Target, DUF3795 domain-containing protein: MKQLIACCGLDCESCDARIATVNNDNQLREETARKWSVLNNAPITSEMINCLGCRTEGVKTVYCSNMCEIRKCVLEKRFNTCGDCKELDNCQIVAPIFQHAPNAKENLRSLKTT
Parent antibody Fv, HC then LC: VH: QVQLQQSGGGLVQPGGSMKIFCAASGFTISDFFMDWVRQSPEKGLEWVAEILPKSFSYETYYAESVKGRFTITRDDSKSRMSLQMNSLRAEDTGIYYCSGSEKYEDYWGQGTTVTVSS VL: DIQLTQTPLSLPVSLGDQASISCRSSQSLLRGNVPSSLHWYLQKPGQSPKLLIYKVSDRASGVPDRFSGSGSGTDFTLKISSVEAEDLGVYFCSQRKDPPTFGGGTKLEIK

Structure prediction before any mutation:
């Protein structure tokens, strides 16, 4: 679903945080919090695993709602995603996402073709 | 020919309520970020509220000066946006413009005067 | 929030002159290496504001090339290379990096 592709191209449909939130699955929240704590070297708790998607109405993680420079930039520019930006291939803001999740850029390209 | 046509407005007492409207013709607003911006001699141009397009699930944002008192809504099937204004104050007096933007396109309505005076 | 201060408040010019309007923000409008969301509007008498320049330097559709924008960070400039009578009105800068704000306006007067 196009609305479940984040501003940066990450796939919210397959994101454990969103799945846990939609299903109110506290075990998945705990598993996700442990996994993300290791990956981010930070104390992430199950209470922090609440997200309905970057481009959807409703709750988002504290990072996405307050700190995500990518989402802020997209809204500032009146874009739907970074795929709408002429600077996509040269952007310092989104590039780390593409290093972490190579499919994200491809997801953005697929939105542009429709 | 793309136009945003505004309606509503007028005189209202402090503490009163009013609803103002913005209708698009020549385009659909479904992909547009829709805003209200007001203008007064004292404060100049002041952003009031925004409602995001369908792709962002119609999320809304408000200036702190109006939060809790104003409600922005849209009906994309009728290409229409509105602003419900409650608990009006003298400082809400001004010309209210609706605007719509998508990427590098930017359209403004003709303006609607709201006067809050006892 | 981010304040935008325009100078001058009033700019009298003769037709054909070059005009220059300054907009200074209270905070940097930089976000990484992408162009800042600093825009310029023209409000002609009795009309609503109309977008003139977006993202510092890009002209909106139908805007003549005598209009140009420049700047970075906190200091931005709108230039008109040769003022025409239709350029009369009030010019506003605006930013969208934070809650949107507008400059106080610069009135361009032909004299």
């Amino acid at each position: 679903m196009k609305q479940l592709i984040a501003c940066c191209g990450l796939d919210c449909e397959s994101c454990d945080a969103r799945i846990a939130t939609v299903n109110n699955d506290n075990q998945l929240r705990e598993e996700t919090a442990r996994k993300w704590s290791v990956l981010n070297n930070a104390p992430i708790t199950s209470e922090m695993i609440n997200c309905l998607g970057c481009r959807t109405e409703g709750v988002k993680t504290v990072y996405c709602s307050n700190m995500c420079e990518i989402r802020k930039c997209v809204l500032e520019k009146r874009f739907n995603t970074c795929g709408d930006c002429k600077e996509l291939d040269n952007c310092q803001i989104v590039a780390p996402i593409f290093q972490h999740a190579p499919n994200a850029k491809e997801n953005l390209r697929s939105l542009k073709t429709t | 020919q793309v136009q945003l046509q505004q309606s509503g407005g007028g005189l209202v007492q402090p503490g009163g309520s009013m609803k103002i409207f913005c209708a698009a013709s020549g385009f659909t607003i479904s992909d547009f970020f829709m805003d209200w911006v007001r203008q007064s001699p004292e404060k100049g141009l002041e952003w009031v509220a925004e409602i995001l397009p369908k792709s962002f699930s119609y999320e809304t944002y408000y200036a702190e000066s109006v939060k809790g008192r104003f409600t922005i809504t849209r009906d994309d099937s009728k290409s229409r946006m509105s602003l419900q204004m409650n608990s009006l104050r003298a400082e809400d007096t001004g010309i209210y413009y609706c605007s719509g933007s998508e990427k590098y396109e930017d359209y403004w309505g003709q303006g609607t005067t709201v006067t809050v005076s006892s | 929030d981010i304040q935008l201060t325009q100078t001058p408040l009033s700019l009298p010019v003769s037709l054909g002159d070059q005009a220059s309007i300054s907009c200074r923000s209270s905070q940097s409008l930089l976000r990484g290496n992408v162009p800042s969301s600093l825009h310029w509007y023209l409000q002609k008498p009795g009309q609503s504001p109309k977008l003139l320049i977006y993202k510092v330097s890009d002209r909106a559709s139908g805007v003549p090339d005598r209009f140009s924008g420049s700047g970075s960070g906190t200091d931005f400039t709108l230039k008109i290379s040769s003022v025409e009578a239709e350029d009369l009105g009030v010019y506003f800068c605006s930013q969208r990096k934070d809650p949107p704000t507008f400059g106080g306006g610069t009135k361009l007067e032909i004299k």

The site is a helix running from E69 to K77, the strip R78 to N80 just after it, and a loop around R55, T56 and E57, with Q3, K60, D84, Q92 and I93 at the edges. It is strongly charged: K60, R71, K72, K77 and R78 are basic, E57, E69 and E76 acidic. Greasy footholds such as L75 and F79 lie between them. In the parent sequence, HC D35 and E50 form salt bridges with target R78, HC E59 pairs with K60 and R71, HC F56 fills a pocket lined by C7, R55, L75 and N80, and LC R31 bridges E69 and E76. Binder numbering runs sequentially along each chain. All structures here, and every effect on binding, are computed from predicted models of the interface, not measured.

The first mutant carries HC F33M/D35Y/F56A/Y104P. In the parent sequence F33 (CDR-H1) lies against target L75 and R78, D35 pairs with R78, F56 (CDR-H2) fills its pocket, and Y104 (CDR-H3) rests on F79. Model says the set greatly weakens the interface with the target, so the parent sequence stays. The new complex has no trustworthy placement, so its contacts can't be read. Alanine is probably too small to fill the space F56 occupied, though four substitutions share the result.

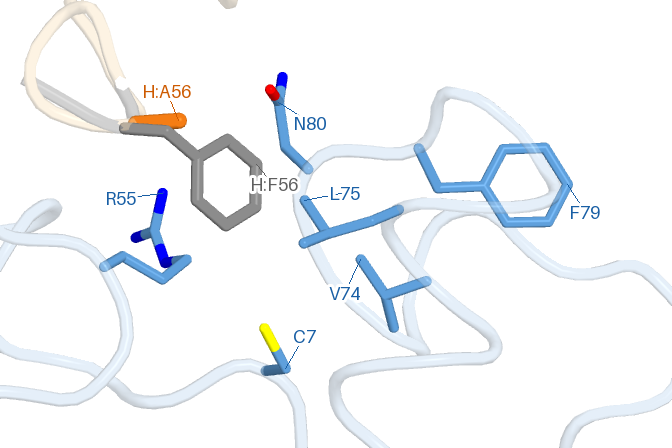
HC F56A with target residues C7, R55, V74, L75, F79 and N80; old side chain gray, new one orange, target blue. Dashes in these pictures mark polar contacts in a single prediction; the discussion ignores those that don't recur across predictions.

Next comes HC S57D/E59K with LC G32K/R96Y. HC S57 hydrogen-bonds target Q3 and the E57 backbone; HC E59 pairs with K60 and R71. LC G32 only grazes I93, and LC R96 lies along R78 despite the like charge. The interface with the target after these substitutions is predicted to be far less stable, and the parent sequence is kept. No reliable pose emerges. A likely contributor is E59K, which turns an attraction to K60 and R71 into repulsion.

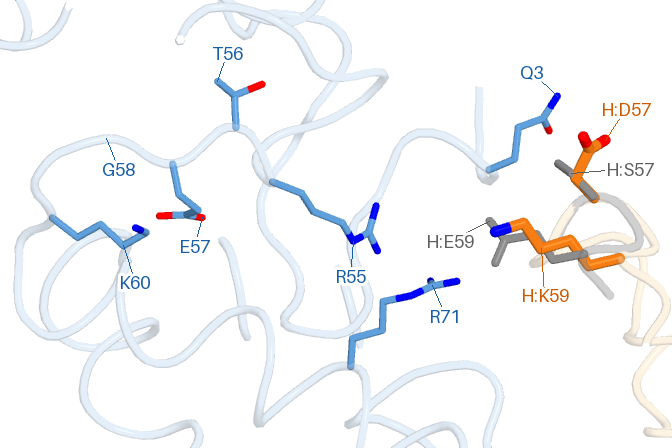
HC S57D and E59K with target residues Q3, R55, T56, E57, G58, K60 and R71.

The third mutant is all LC: R31Y/P35I/S37D/R96H. R31 (CDR-L1) bridges target E69 and E76, P35 offers a backbone hydrogen bond to K77, S37 hydrogen-bonds E76 and K77, and R96 (CDR-L3) lies on R78. Against the running best, the set is predicted to leave the antibody a much poorer binder; the parent sequence stands. The placement is again unreliable. S37D may hurt by setting an acid beside E76.

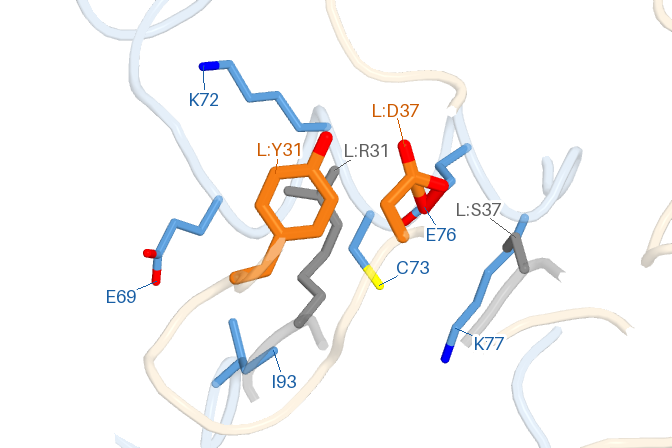
LC R31Y and S37D with target residues E69, K72, C73, E76, K77 and I93.

HC S57V comes with LC K97N. S57 has its hydrogen bonds to target Q3 and the E57 backbone and touches T56; K97 only skims E76. Bottom line on S57V/K97N: poorer predicted binding, and no change to the parent sequence. V57 keeps T56 alone, N97 still skims E76, and the salt bridges from HC D35 to R78 and from HC E59 to K60 disappear. Valine can't form serine's side-chain hydrogen bonds, which probably matters here.

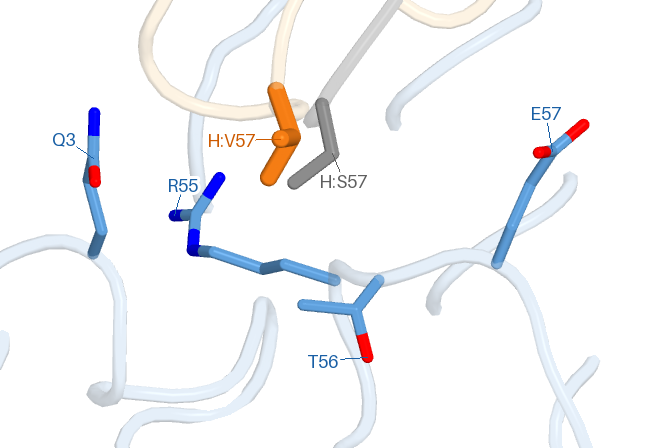
HC S57V with target residues Q3, R55, T56 and E57.

HC F56W is paired with LC K97R. F56 sits against target C7, R55, L75 and N80, and K97 grazes E76. Model says the pair strengthens the interface with the target, so this mutant becomes the parent sequence. W56 keeps the old contacts, adds R71, and hydrogen-bonds the F79 backbone; R97 forms a salt bridge with E76. HC D35 and S101 lose their bonds to R78. The larger aromatic ring plausibly helps, but R97 arrives with it.

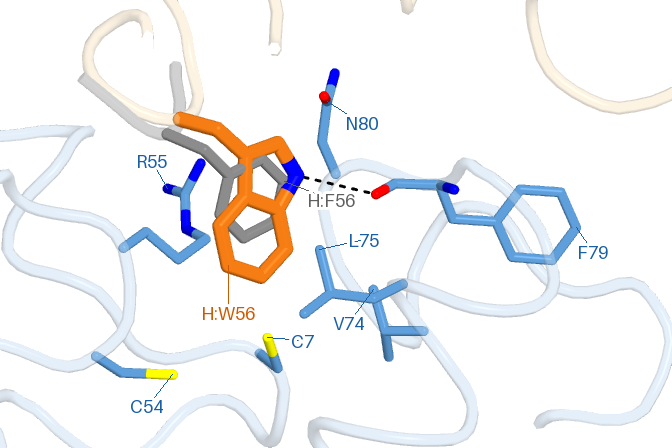
HC F56W with target residues C7, C54, R55, V74, L75, F79 and N80.

LC R31Y/V34F/R96M/R97G follows. R31 bridges target E69 and E76, V34 touches E87, R96 lies on R78, and R97 pairs with E76. The interface with the target after this set is predicted to be much less stable, and the parent sequence remains. Y31 reaches only E76, and M96 and G97 make glancing contacts, while F34 gains E69, C73 and I93. Losing three arginines at once from a patch holding E69 and E76 is a likely cause.

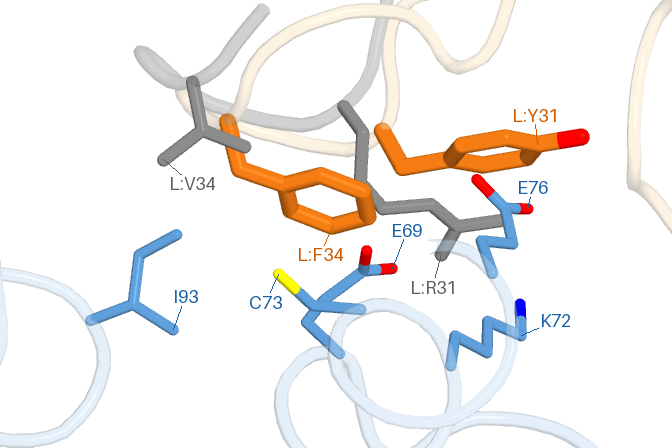
LC R31Y and V34F with target residues E69, K72, C73, E76 and I93.

HC S57M is combined with LC S37K. S57 now hydrogen-bonds target Q3 and the backbones of R55 and E57; S37 hydrogen-bonds E76. Against the running best, S57M/S37K is predicted to leave a much poorer binder, and the parent sequence is unchanged. The pose can't be trusted. Methionine is longer than serine and has no hydroxyl, so the hydrogen bonds at position 57 are probably lost.

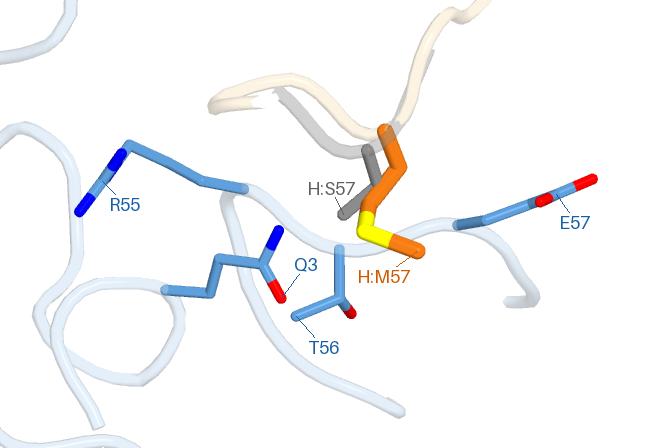
HC S57M with target residues Q3, R55, T56 and E57.

HC W56F, with LC D98G, puts phenylalanine back at position 56. W56 touches target C7, R55, R71, L75 and N80 and hydrogen-bonds the F79 backbone; D98 has no steady contact. Bottom line on W56F/D98G: poorer predicted binding, and the parent sequence keeps W56. F56 loses R71 and the hydrogen bond. HC D35 and S101 regain their bonds to R78, yet that doesn't compensate. The smaller ring, unable to hydrogen-bond, is the likelier reason, though LC R97 also loses E76.

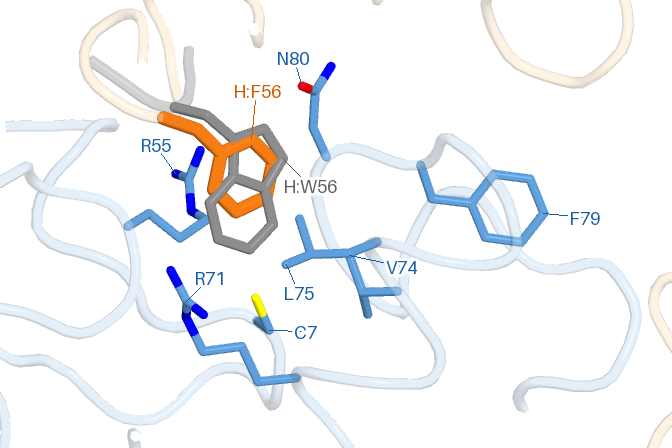
HC W56F with target residues C7, R55, R71, V74, L75, F79 and N80.

HC E102K/K103H/Y104G joins LC R31F. E102 has no steady contact, K103 shares a backbone hydrogen bond with target R78 and a salt bridge with D84, Y104 touches F79 and K86, and R31 bridges E69 and E76. Model says this set strengthens the interface with the target, and it becomes the parent sequence. H103 hydrogen-bonds the K77 backbone and lies against F79; F31 settles on M67, E69 and K72; K102 grazes R78, and G104 touches nothing steadily. The return of the D35 salt bridge to R78 may help, but no single substitution can be credited.

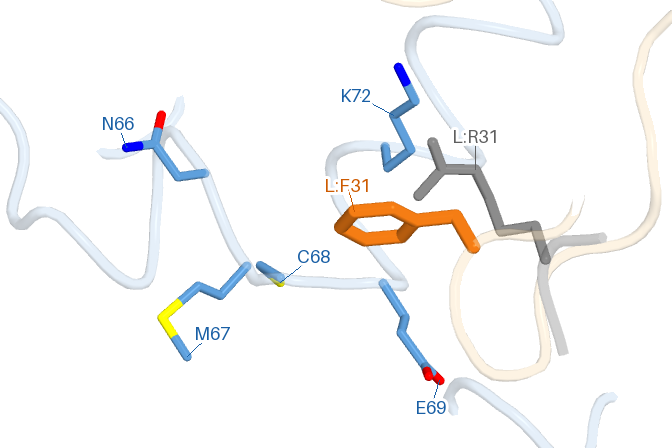
LC R31F with target residues N66, M67, C68, E69 and K72.

HC F33T is tried with LC V34A/R96W/D98E. F33 lies against target L75 and R78, V34 against E69 and C73, and R96 along R78, while D98 grazes K72. The interface with the target after these four is predicted to be far less stable; the parent sequence holds. No dependable pose results. Threonine lacks the aromatic surface of F33, a plausible part of the loss.

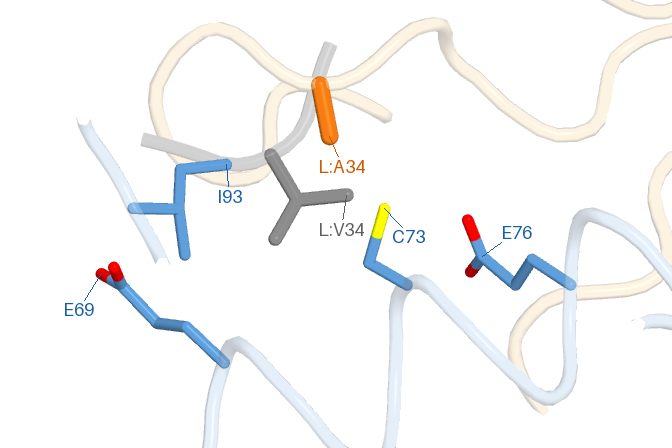
LC V34A with target residues E69, C73, E76 and I93.

HC H103Q accompanies LC G32K/R96Y/R97Y. H103 hydrogen-bonds the target K77 backbone and touches F79, R96 lies on R78, and G32 and R97 make slight contacts. Against the running best, the set is predicted to leave a much poorer binder, and the parent sequence stays. Q103 keeps only F79 and Y96 makes glancing contact, but K32 gains a salt bridge with E69 and Y97 touches K72 and E76. The contacts don't fully explain so large a drop; the lost histidine hydrogen bond may contribute.

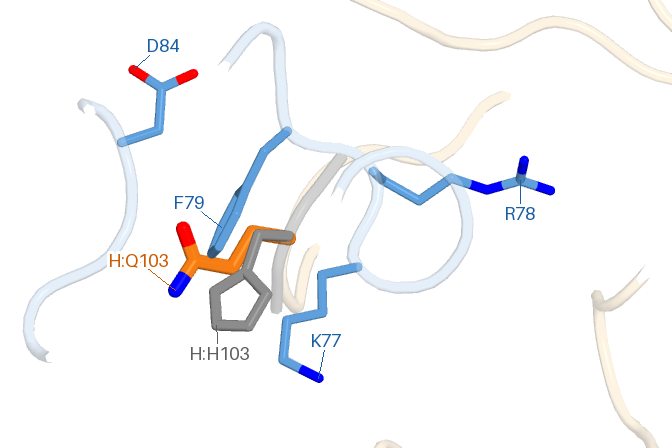
HC H103Q with target residues K77, R78, F79 and D84.

HC F33K/D35E/S55R comes with LC F31R. F33 touches target L75 and R78, D35 pairs with R78, S55 hydrogen-bonds N80, and F31 covers M67, E69 and K72. Bottom line on this set: much poorer predicted binding, and the parent sequence is retained. The pose is unreliable. F33K probably hurts by placing a positive charge near R78.

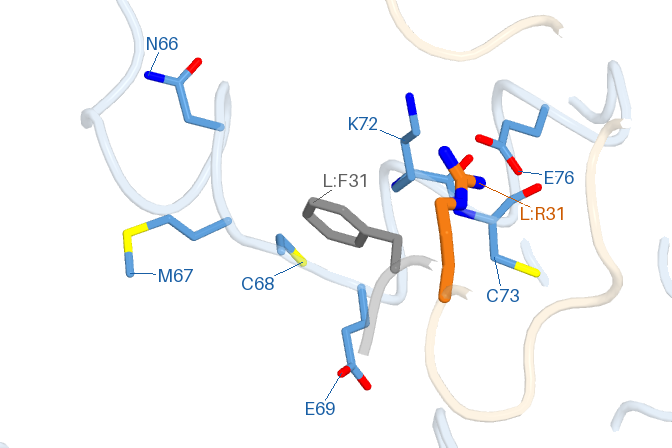
LC F31R with target residues N66, M67, C68, E69, K72, C73 and E76.

HC S101G is joined by LC F31Y/G32D/N33Y. S101 hydrogen-bonds target R78, F31 covers M67, E69 and K72, G32 grazes E69, and N33 makes a backbone hydrogen bond to E69 and touches I93. Model says these substitutions greatly weaken the interface with the target, so the parent sequence stands. G101 only skims R78, Y31 loses M67, and D32 and Y33 find no steady contact. Glycine has no side chain to replace serine's hydrogen bond, a likely part of the loss.

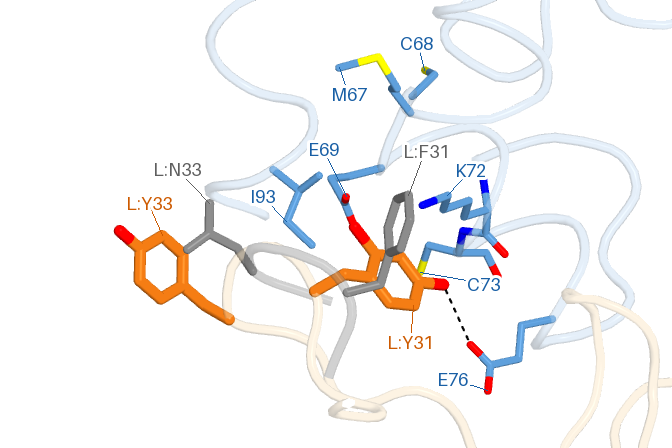
LC F31Y and N33Y with target residues M67, C68, E69, K72, C73, E76 and I93.

HC I29L/E50T/G104Y goes with LC V34D. I29 and G104 have no steady contact, E50 pairs with target R78, and V34 touches E69 and C73. The interface with the target after this set is predicted to be more stable, and the mutant becomes the parent sequence. T50 only grazes R78 and L29 stays clear, but Y104 hydrogen-bonds E76 and lies on K77, and D34 forms a salt bridge with K77. The new opposite-charge pair plausibly helps, though its share can't be separated.

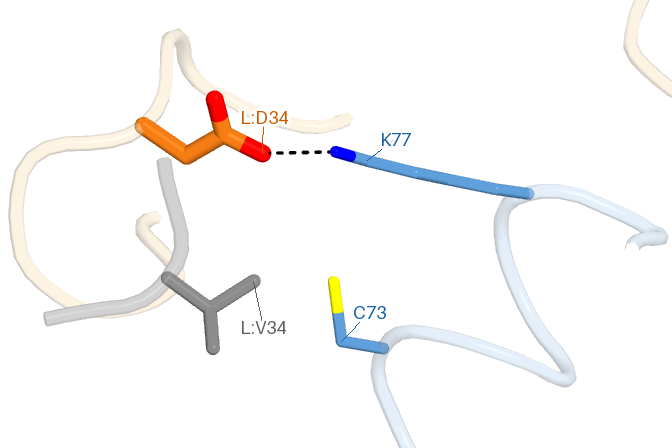
LC V34D with target residues C73 and K77.

HC S101D/H103Y changes two CDR-H3 neighbors. S101 hydrogen-bonds target R78; H103 shares a backbone hydrogen bond with R78 and touches F79. Against the running best, S101D/H103Y is predicted to leave a poorer binder, and the parent sequence is kept. D101 only grazes R78, and Y103 keeps F79 but not the backbone bond. LC R97 gains E76 while LC H39 loses it. Weaker hold on R78 may be the reason, but the contacts are mixed.

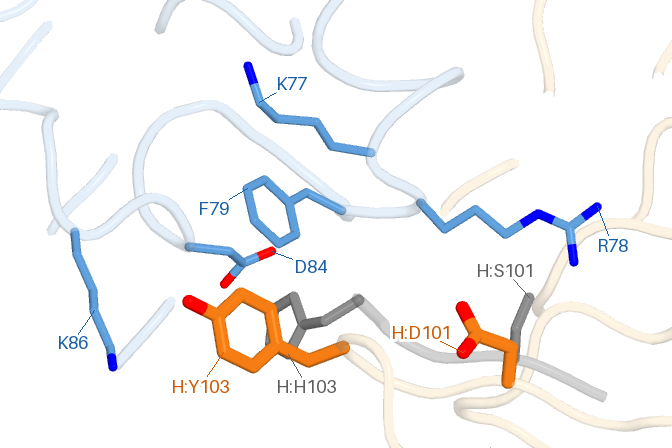
HC S101D and H103Y with target residues K77, R78, F79, D84 and K86.

HC K54S/Y104Q joins LC G32Q/R97Y. K54 makes a backbone hydrogen bond to target Q3, Y104 hydrogen-bonds E76 and lies on K77, G32 grazes I93, and R97 pairs with E69. Bottom line on this set: much poorer predicted binding, with the parent sequence unchanged. S54 keeps its backbone bond, but Q104 loses its contacts, and Y97 touches K72 and E76 without a charge to offer E69. That missing charge is a plausible factor.

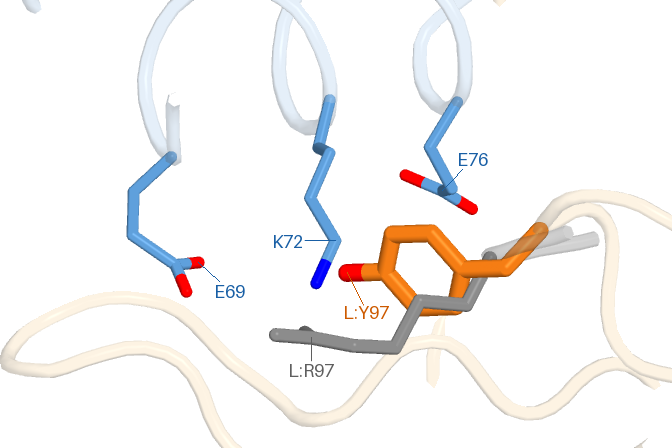
LC R97Y with target residues E69, K72 and E76.

The overall best is therefore the mutant that introduced HC I29L/E50T/G104Y and LC V34D, predicted to be far better than the starting antibody.

Final antibody Fv, HC then LC: VH: QVQLQQSGGGLVQPGGSMKIFCAASGFTLSDFFMDWVRQSPEKGLEWVATILPKSWSYETYYAESVKGRFTITRDDSKSRMSLQMNSLRAEDTGIYYCSGSKHYEDYWGQGTTVTVSS VL: DIQLTQTPLSLPVSLGDQASISCRSSQSLLFGNDPSSLHWYLQKPGQSPKLLIYKVSDRASGVPDRFSGSGSGTDFTLKISSVEAEDLGVYFCSQRRDPPTFGGGTKLEIK

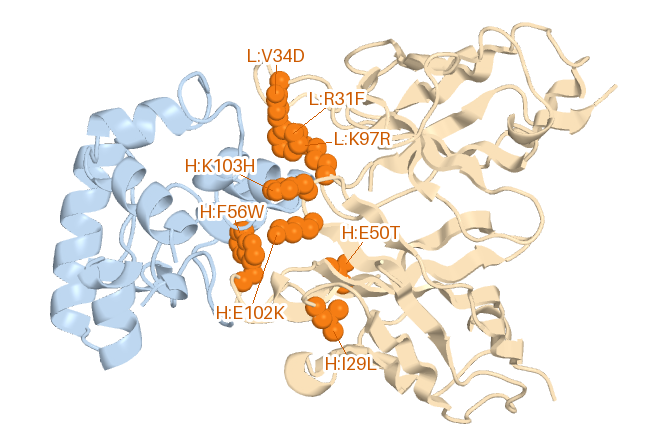
The whole final complex, target pale blue and binder pale orange, with side chains that differ from the start as orange spheres.

What this target wants, as far as the predictions go, is a large aromatic at HC 56, where tryptophan is favored over phenylalanine and alanine appears in a much poorer set. HC 57 favors serine: aspartate, valine and methionine all come in poorer mutants. HC 33 favors phenylalanine, and HC 35 and 59 favor acids facing R78 and the K60/R71 pair; a lysine at 33 or 59 is best avoided. HC 101 favors serine, HC 103 histidine, and HC 104 tyrosine, although glycine at 104 was tolerated in one improved set.

On LC, phenylalanine at 31 and aspartate at 34, facing K77, belong to the best design. Serine at 37 and arginines at 96 and 97, near E69 and E76, are worth keeping, since every mutant that replaced those arginines is predicted to be much poorer. Glycine at 32 also looks safest. Most of these substitutions were tested in groups, so the lessons for single positions remain tentative.